User: The target is large ribosomal subunit protein uL23, and the binder is an antibody Fv. Where do they meet?

Target sequence: MSTDHYRILEKPLITEKSTMMLEDGNRVMFQVKRDANKLQIKQAVEKIFNVTVLDVNTLNVKPRQKRFGRNVGFTKASKKAIVTLKDGDKIDFFEGA

Starting design: VH: QVQLQESGPGLVKPSETLSLTCTVSGFSYIYNVIHWVRQAPGKGLEWLGVIHTIGYKLYNTPFTSRLTISVDTSKNQFSLKLSSVTAADTAVYYCARQSHGVLLHWGQGTLVTVSS VL: EIVLTQSPDFQSVTPKEKVTITCRASQSVGKWLHWYQQKPDQSPKLLIKHASTLASGIPSRFSGSGSGTDFTLTINSLEAEDAATYYCQQNYTRRLTFGQGTKLEIK

Predicted complex (target, then binder):
Amino acid sequence: MSTDHYRILEKPLITEKSTMMLEDGNRVMFQVKRDANKLQIKQAVEKIFNVTVLDVNTLNVKPRQKRFGRNVGFTKASKKAIVTLKDGDKIDFFEGA
Amino acid sequence: QVQLQESGPGLVKPSETLSLTCTVSGFSYIYNVIHWVRQAPGKGLEWLGVIHTIGYKLYNTPFTSRLTISVDTSKNQFSLKLSSVTAADTAVYYCARQSHGVLLHWGQGTLVTVSS
Amino acid sequence: EIVLTQSPDFQSVTPKEKVTITCRASQSVGKWLHWYQQKPDQSPKLLIKHASTLASGIPSRFSGSGSGTDFTLTINSLEAEDAATYYCQQNYTRRLTFGQGTKLEIK
């Protein structure tokens, strides 16, 4: 199977909603590759962050219409993953120095 | 099995830059979260900062102006530089690898003495 | 910054006795509190993670308890090899802090 874990996890999602998920149930949200399955997401998170993943929930995000001044376009179709971590495991998203 | 080893000069003159490396070995560990912790002689542990192989990093607040932590992913080496050192920076410097939210693997430490 | 205050700073103890070390946080850290052992001239070693979970390979005479601001490390039957300095550490915040340490010596 593919070992390119960077291709599965595109970026962490840090929003008011995802912050509440961390506090309420040790859950972290990522934008993931659209064709990634739950097993691929679980394995990527576990390998990259050295944590144990208990559960993965995914949802597809449909393209939305967007305006750029006088032009109209669409947002990229994407997939989100909500990853539940074992008690005592933690992922911190650090920022630059 | 993960192994960490710190290396660098044992003696640094005041006002110069302290420079250390931490080499991580022990196969299948291409992603690392590495913390730097120091301990002055007879004193407690002091956290300096953290870096992830993928580039995320954070410094302890008192050190933000003097500390630089970096990674060379091709060599799996993590570097620490502390500028403008004084005798107060004399300490044993450790690197430690985070696993499952805790500092599970520690290097043996390297003593750096700041003295003229 | 979260300050962790350990008590006592040092203690001289007799083998086979029960030892209790406390760690008090300046604000709640939930269960994000860990304990390390450091023997003379050695690196720290993880003992207890997440307040109460024994790390792999650590003898069952060690235990941890607490949550929020008050935490306890217990050694139920002290062995001579347990002479060391013990540190609590929090990672509730992204910047870690350690307690000042508790040194145990054997009488």

Advisor: The target's site combines helical residues, Tyr6 and Lys47 to Phe49, with two loop stretches, Asn50 to Thr52 and most of Asp87 to Ala97. All structures and binding outcomes here are computed predictions, not measurements. Numbering runs sequentially along each chain, without an antibody scheme.

User: Heavy Gly101, in CDR-H3, only grazes target Gly88 and Lys90. How does heavy G101S stack up against the start?

Advisor: Far ahead in predicted binding, so it becomes the current lead. Serine hydrogen-bonds to the backbone of target Lys90, probably anchoring that loop with little added bulk.

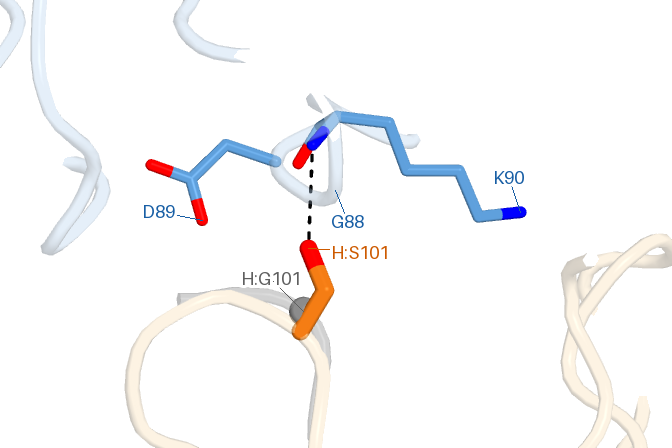
Heavy G101S, old residue in gray and new in orange, with target Gly88, Asp89 and Lys90 in blue. In every panel, a dashed line is a polar contact in that particular model; the text counts only contacts that most of the models share.

User: Light Trp32, in CDR-L1, rests against target Gly88 and Lys90. Does light W32N do anything to binding?

Advisor: Yes, it is predicted to weaken it. Asparagine makes no steady contact, and a hydrogen bond to the target's Gly88 backbone passes from light His50 to heavy Ser101. This loop likely favors a broad aromatic face.

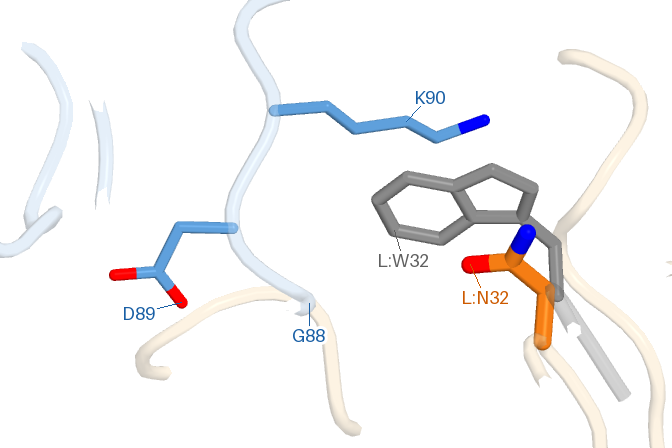
Light W32N beside target Gly88, Asp89 and Lys90.

User: Heavy Ser101 bonds to target Lys90, which light Thr93 in CDR-L3 just brushes. What is predicted for heavy S101T/light T93N?

Advisor: Decline. Heavy Thr101 bonds to the target's Gly88 backbone instead and presses on Asp89 and Lys90. Light Asn93 stays marginal, while light Tyr92 loses its backbone bond to target Lys90. The extra methyl may shift the fit, but neither mutation is isolated.

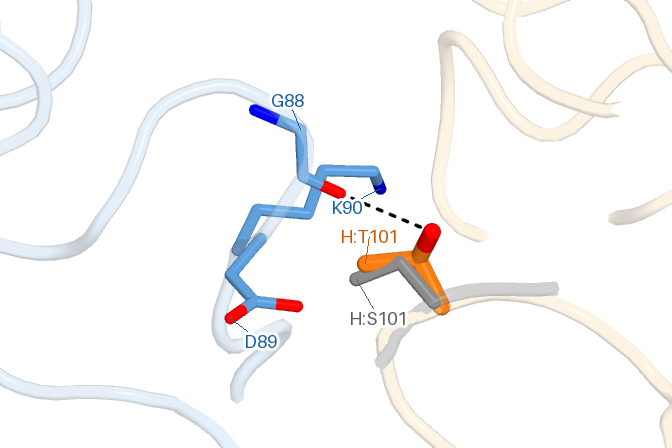
Heavy S101T beside target Gly88, Asp89 and Lys90.

User: Heavy Tyr56, in CDR-H2, lies against target Phe93 and Phe94. Would heavy Y56M make binding worse or better?

Advisor: Better, as modelled, and it joins the current lead. Methionine keeps both contacts and reaches target Ala97. A flexible nonpolar chain probably follows this hydrophobic surface more closely than a rigid ring.

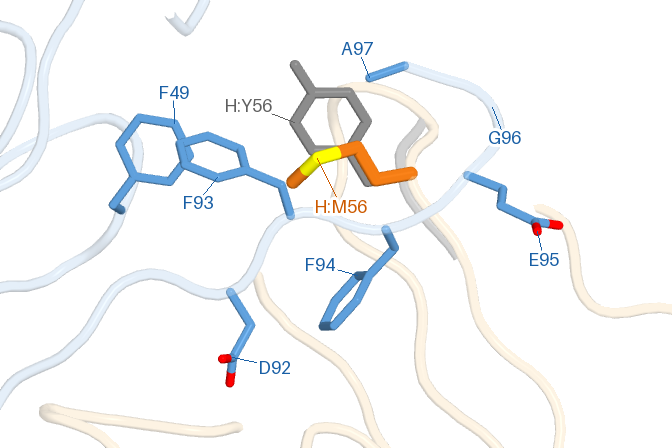
Heavy Y56M with target Phe49, Phe93, Phe94 and Ala97.

User: Heavy His100, in CDR-H3, pairs backbones with target Asn50, touches Val51 and hydrogen-bonds to Asp89. Light Arg94, in CDR-L3, lies along target Asp92 and Phe94 and bonds to the Phe93 backbone. How does heavy H100F/light R94T compare with the current lead?

Advisor: Far behind in predicted binding. Heavy Phe100 keeps target Asn50 and Val51 but loses Asp89, and light Thr94 keeps its packing but loses the Phe93 bond. Either missing hydrogen bond could contribute.

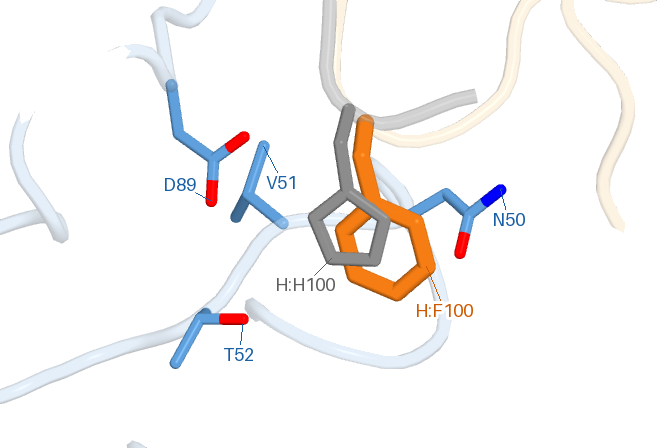
Heavy H100F with target Asn50, Val51, Thr52 and Asp89.

User: Heavy Ser99, in CDR-H3, hydrogen-bonds to target Asn50. Does heavy S99V affect binding at all?

Advisor: Yes, predicted binding weakens. Valine only skims target Asn50, and the missing hydroxyl is the likely cause.

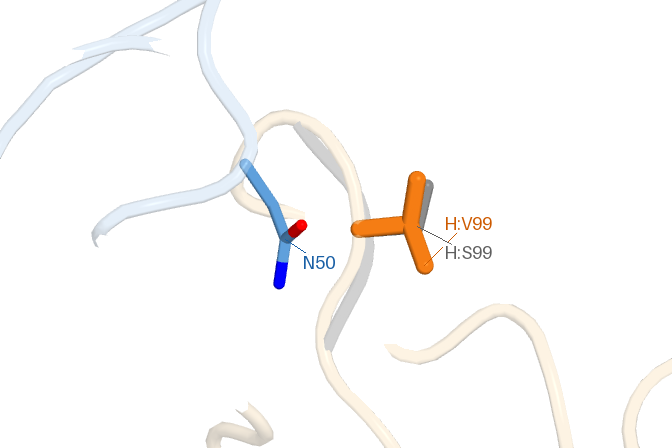
Heavy S99V beside target Asn50.

User: Heavy His100 bridges target Asn50, Val51 and Asp89. What verdict describes the expected effect of heavy H100K?

Advisor: Decline, and a large one. Lysine trades those contacts for a hydrogen bond to target Thr52. Heavy Ser101 switches its bond from target Lys90 to Gly88, and light Trp32 leaves Asp89. Positive charge apparently cannot replace histidine's shape and bonding geometry.

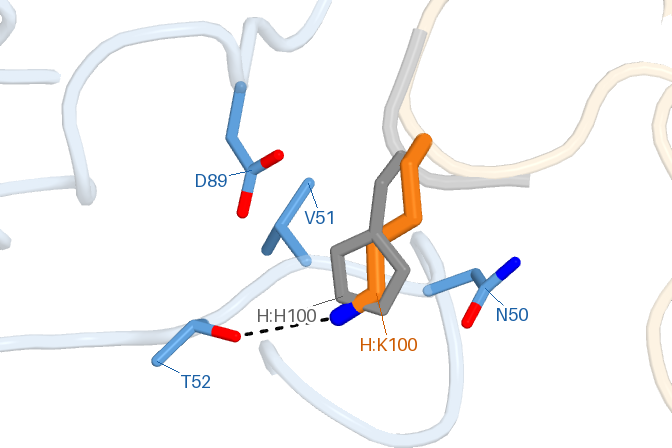
Heavy H100K with target Asn50, Val51, Thr52 and Asp89.

User: Light Arg94 contacts target Asp92 and Phe94 and bonds to the Phe93 backbone. Would light R94I be worse or better?

Advisor: Worse, by prediction. Isoleucine preserves the packing, but its side chain cannot donate a hydrogen bond, which probably accounts for the drop.

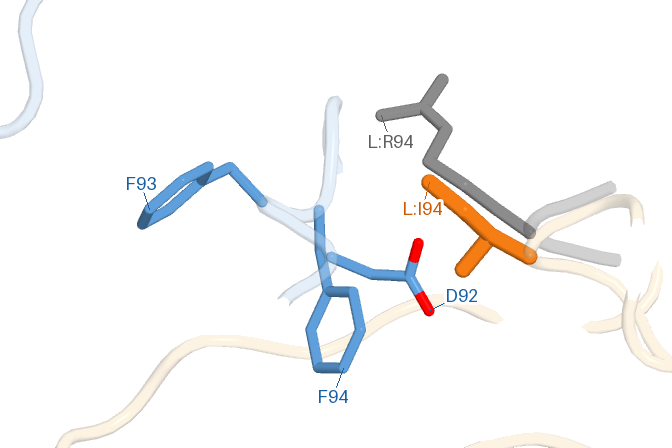
Light R94I with target Asp92, Phe93 and Phe94.

User: Heavy Gly55, in CDR-H2, hardly reaches target Gly96. Where does heavy G55T stand against the current lead?

Advisor: Far behind, as computed. Threonine makes only glancing contact with target Phe49, Phe94, Gly96 and Ala97, and heavy Lys57 loses its backbone pairing with target Glu95. Glycine may permit a loop shape that a branched residue resists.

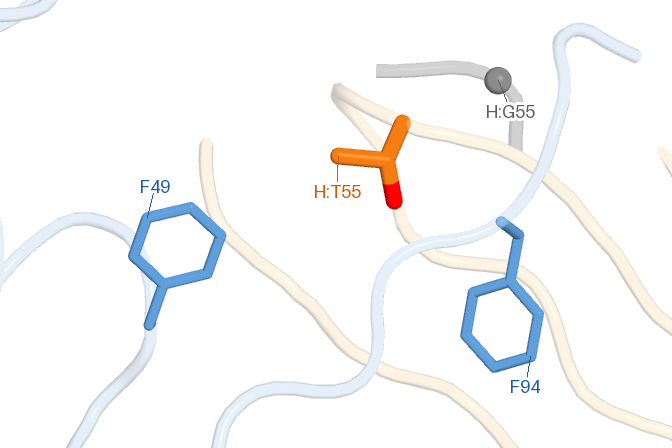
Heavy G55T near target Phe49 and Phe94, with the old binder laid onto the new pose.

User: In CDR-H1, heavy Tyr31 sits against target Lys47 and Ile48, while heavy Val33 has no consistent contact. Does heavy Y31F/V33I change binding?

Advisor: Yes, it is predicted to strengthen it, and both mutations enter the current lead. Heavy Phe31 adds target Tyr6 to its contacts, and heavy Ile33 just reaches Phe49. More nonpolar surface plausibly suits this helical patch, though the credit cannot be divided.

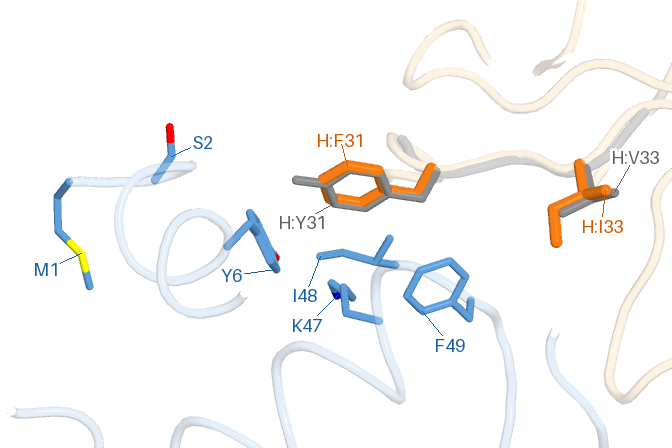
Heavy Y31F/V33I with target Tyr6, Lys47, Ile48 and Phe49.

User: Light Trp32 now covers target Gly88, Asp89 and Lys90. What is the predicted effect of light W32Y?

Advisor: None, so tryptophan stays. Tyrosine covers target Gly88 and Lys90 but not Asp89, and light Asn91 stops packing against Lys90. A smaller aromatic ring seems sufficient.

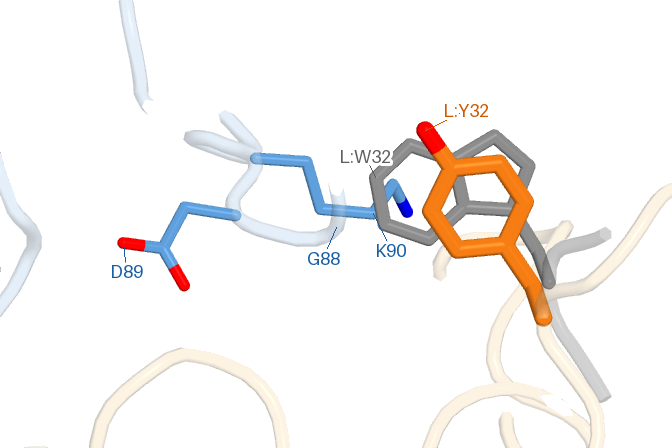
Light W32Y beside target Gly88, Asp89 and Lys90.

User: Heavy Lys57, in CDR-H2, shares a backbone hydrogen bond with target Glu95. Would heavy K57D hurt or help?

Advisor: It is expected to hurt. Aspartate loses that bond and merely grazes target Phe94. Light Trp32 and Asn91 lose packing against target Asp89 and Lys90 respectively, although light His50 gains a bond to the Gly88 backbone. Repulsion from target Glu95 may disrupt the pairing.

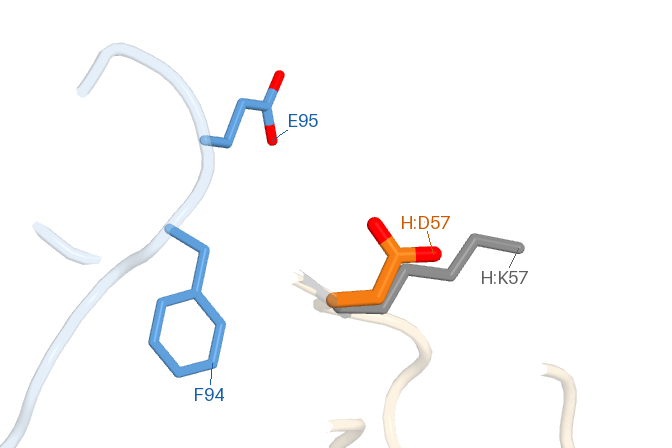
Heavy K57D with target Phe94 and Glu95.

User: Light Tyr92, in CDR-L3, now has only faint contact with target Lys90. How does light Y92R stack up?

Advisor: Roughly level in predicted binding, and it is not kept. Arginine is just as peripheral, suggesting this side chain matters little. A new bond from the heavy Ser28 backbone to target Lys47 brings no evident benefit.

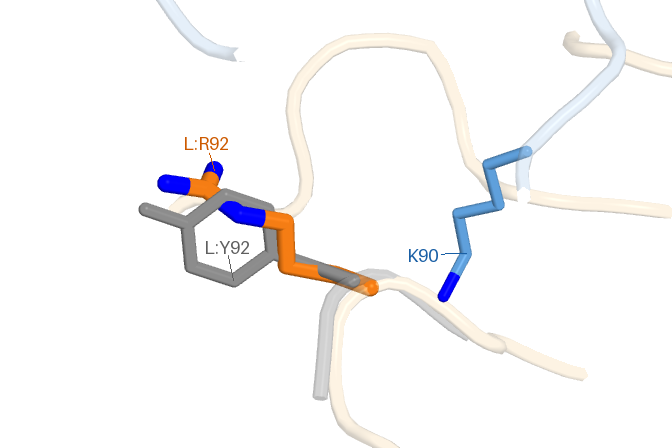
Light Y92R beside target Lys90.

User: Heavy Ile30, in CDR-H1, has no lasting target contact. Does heavy I30L do anything?

Advisor: Not really; it is modelled as neutral, and isoleucine stays. Leucine brushes target Met1 and Tyr6, probably too lightly to matter.

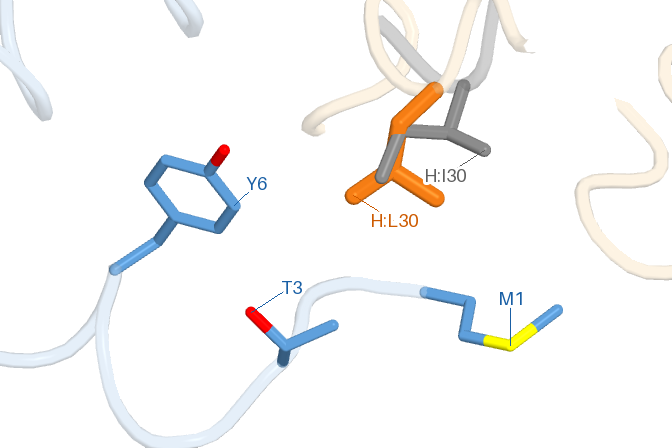
Heavy I30L near target Met1, Thr3 and Tyr6.

User: Light His50, in CDR-L2, leans on target Gly88, and light Arg94 engages Asp92 through Phe94. Sum up the prediction for light H50K/R94H.

Advisor: Decline, a steep one. Light Lys50 has no steady contact, whereas light His94 keeps its packing and the bond to target Phe93. Heavy His100 loses its bond to target Asp89, and light Asn91 its packing against Lys90. The hold on that loop may be disturbed, but neither mutation can be blamed alone.

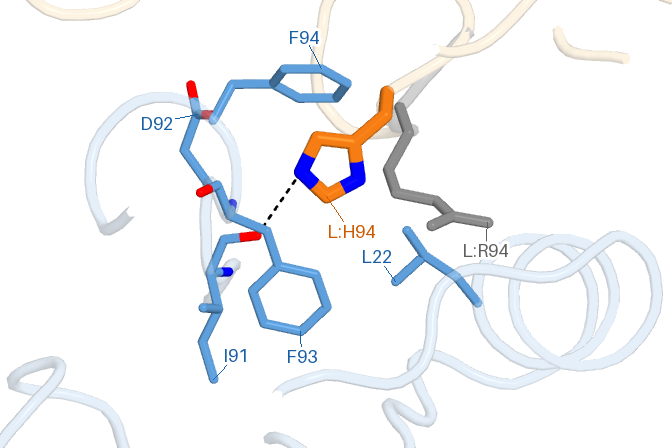
Light R94H near target Asp92, Phe93 and Phe94, with the old binder laid onto the new pose.

User: Heavy Met56 now nestles among target Phe49, Phe93, Phe94 and Ala97, while heavy Arg97 in CDR-H3 skims Asn50. Would heavy M56Y/R97L be worse or better?

Advisor: Worse, as predicted. Heavy Tyr56 reaches only target Phe94, and heavy Leu97 has no stable contact. Light Arg94 also leaves target Phe94, though heavy Lys57 gains Ala97. This fits the earlier preference for methionine, but R97L may contribute too.

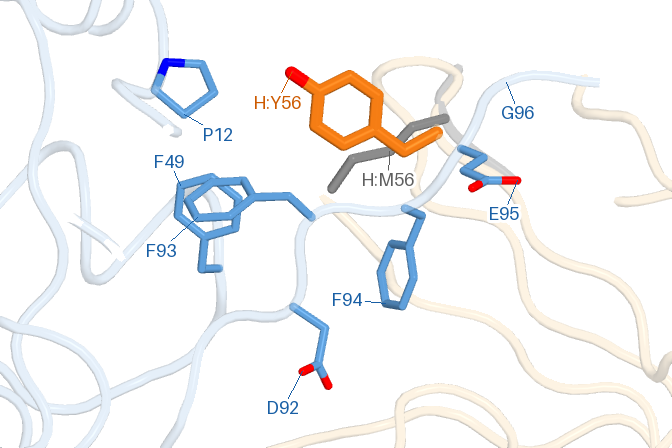
Heavy M56Y with target Phe49, Phe93 and Phe94.

User: Which design ranks highest overall?

Advisor: The one carrying heavy Y31F/V33I/Y56M/G101S, with the light chain unchanged. Its predicted binding is far better than the start's, and its interface is modelled with confidence.

Final design: VH: QVQLQESGPGLVKPSETLSLTCTVSGFSYIFNIIHWVRQAPGKGLEWLGVIHTIGMKLYNTPFTSRLTISVDTSKNQFSLKLSSVTAADTAVYYCARQSHSVLLHWGQGTLVTVSS VL: EIVLTQSPDFQSVTPKEKVTITCRASQSVGKWLHWYQQKPDQSPKLLIKHASTLASGIPSRFSGSGSGTDFTLTINSLEAEDAATYYCQQNYTRRLTFGQGTKLEIK

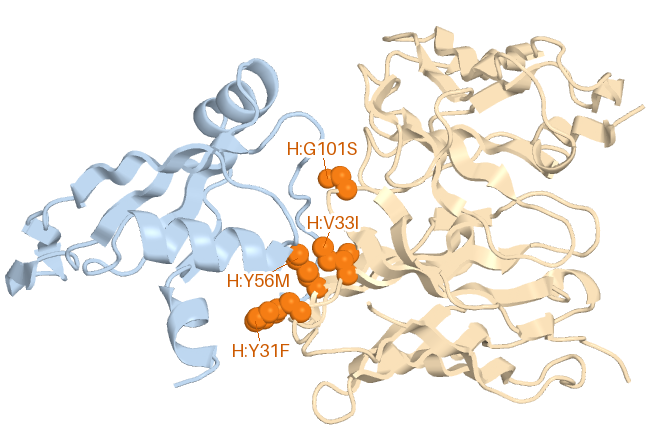
The whole final complex, target in pale blue and binder in pale orange, with side chains that differ from the start as orange spheres.

User: What does this target want from a binder?

Advisor: The predictions favor nonpolar packing in two places: flexible heavy Met56 against the target's phenylalanines, with heavy Val50 and Leu58 also on Phe94, and heavy Phe31 with Ile33, tested only together, at the helical patch.

Along the target's loops, they favor well-placed hydrogen bonds: heavy Ser99 to Asn50, heavy His100 to Asn50 and Asp89, small heavy Ser101 to the Lys90 backbone, and light Arg94 to the Phe93 backbone. They also favor an aromatic ring at light position 32, and heavy Gly55 and Lys57 for backbone pairing with target Glu95.

They disfavor replacing heavy His100, putting threonine at heavy 55 or aspartate at heavy 57, losing the ring at light 32, and making heavy 99 or light 94 nonpolar. Heavy 30 and light 92 appear tolerant of the mutations tried.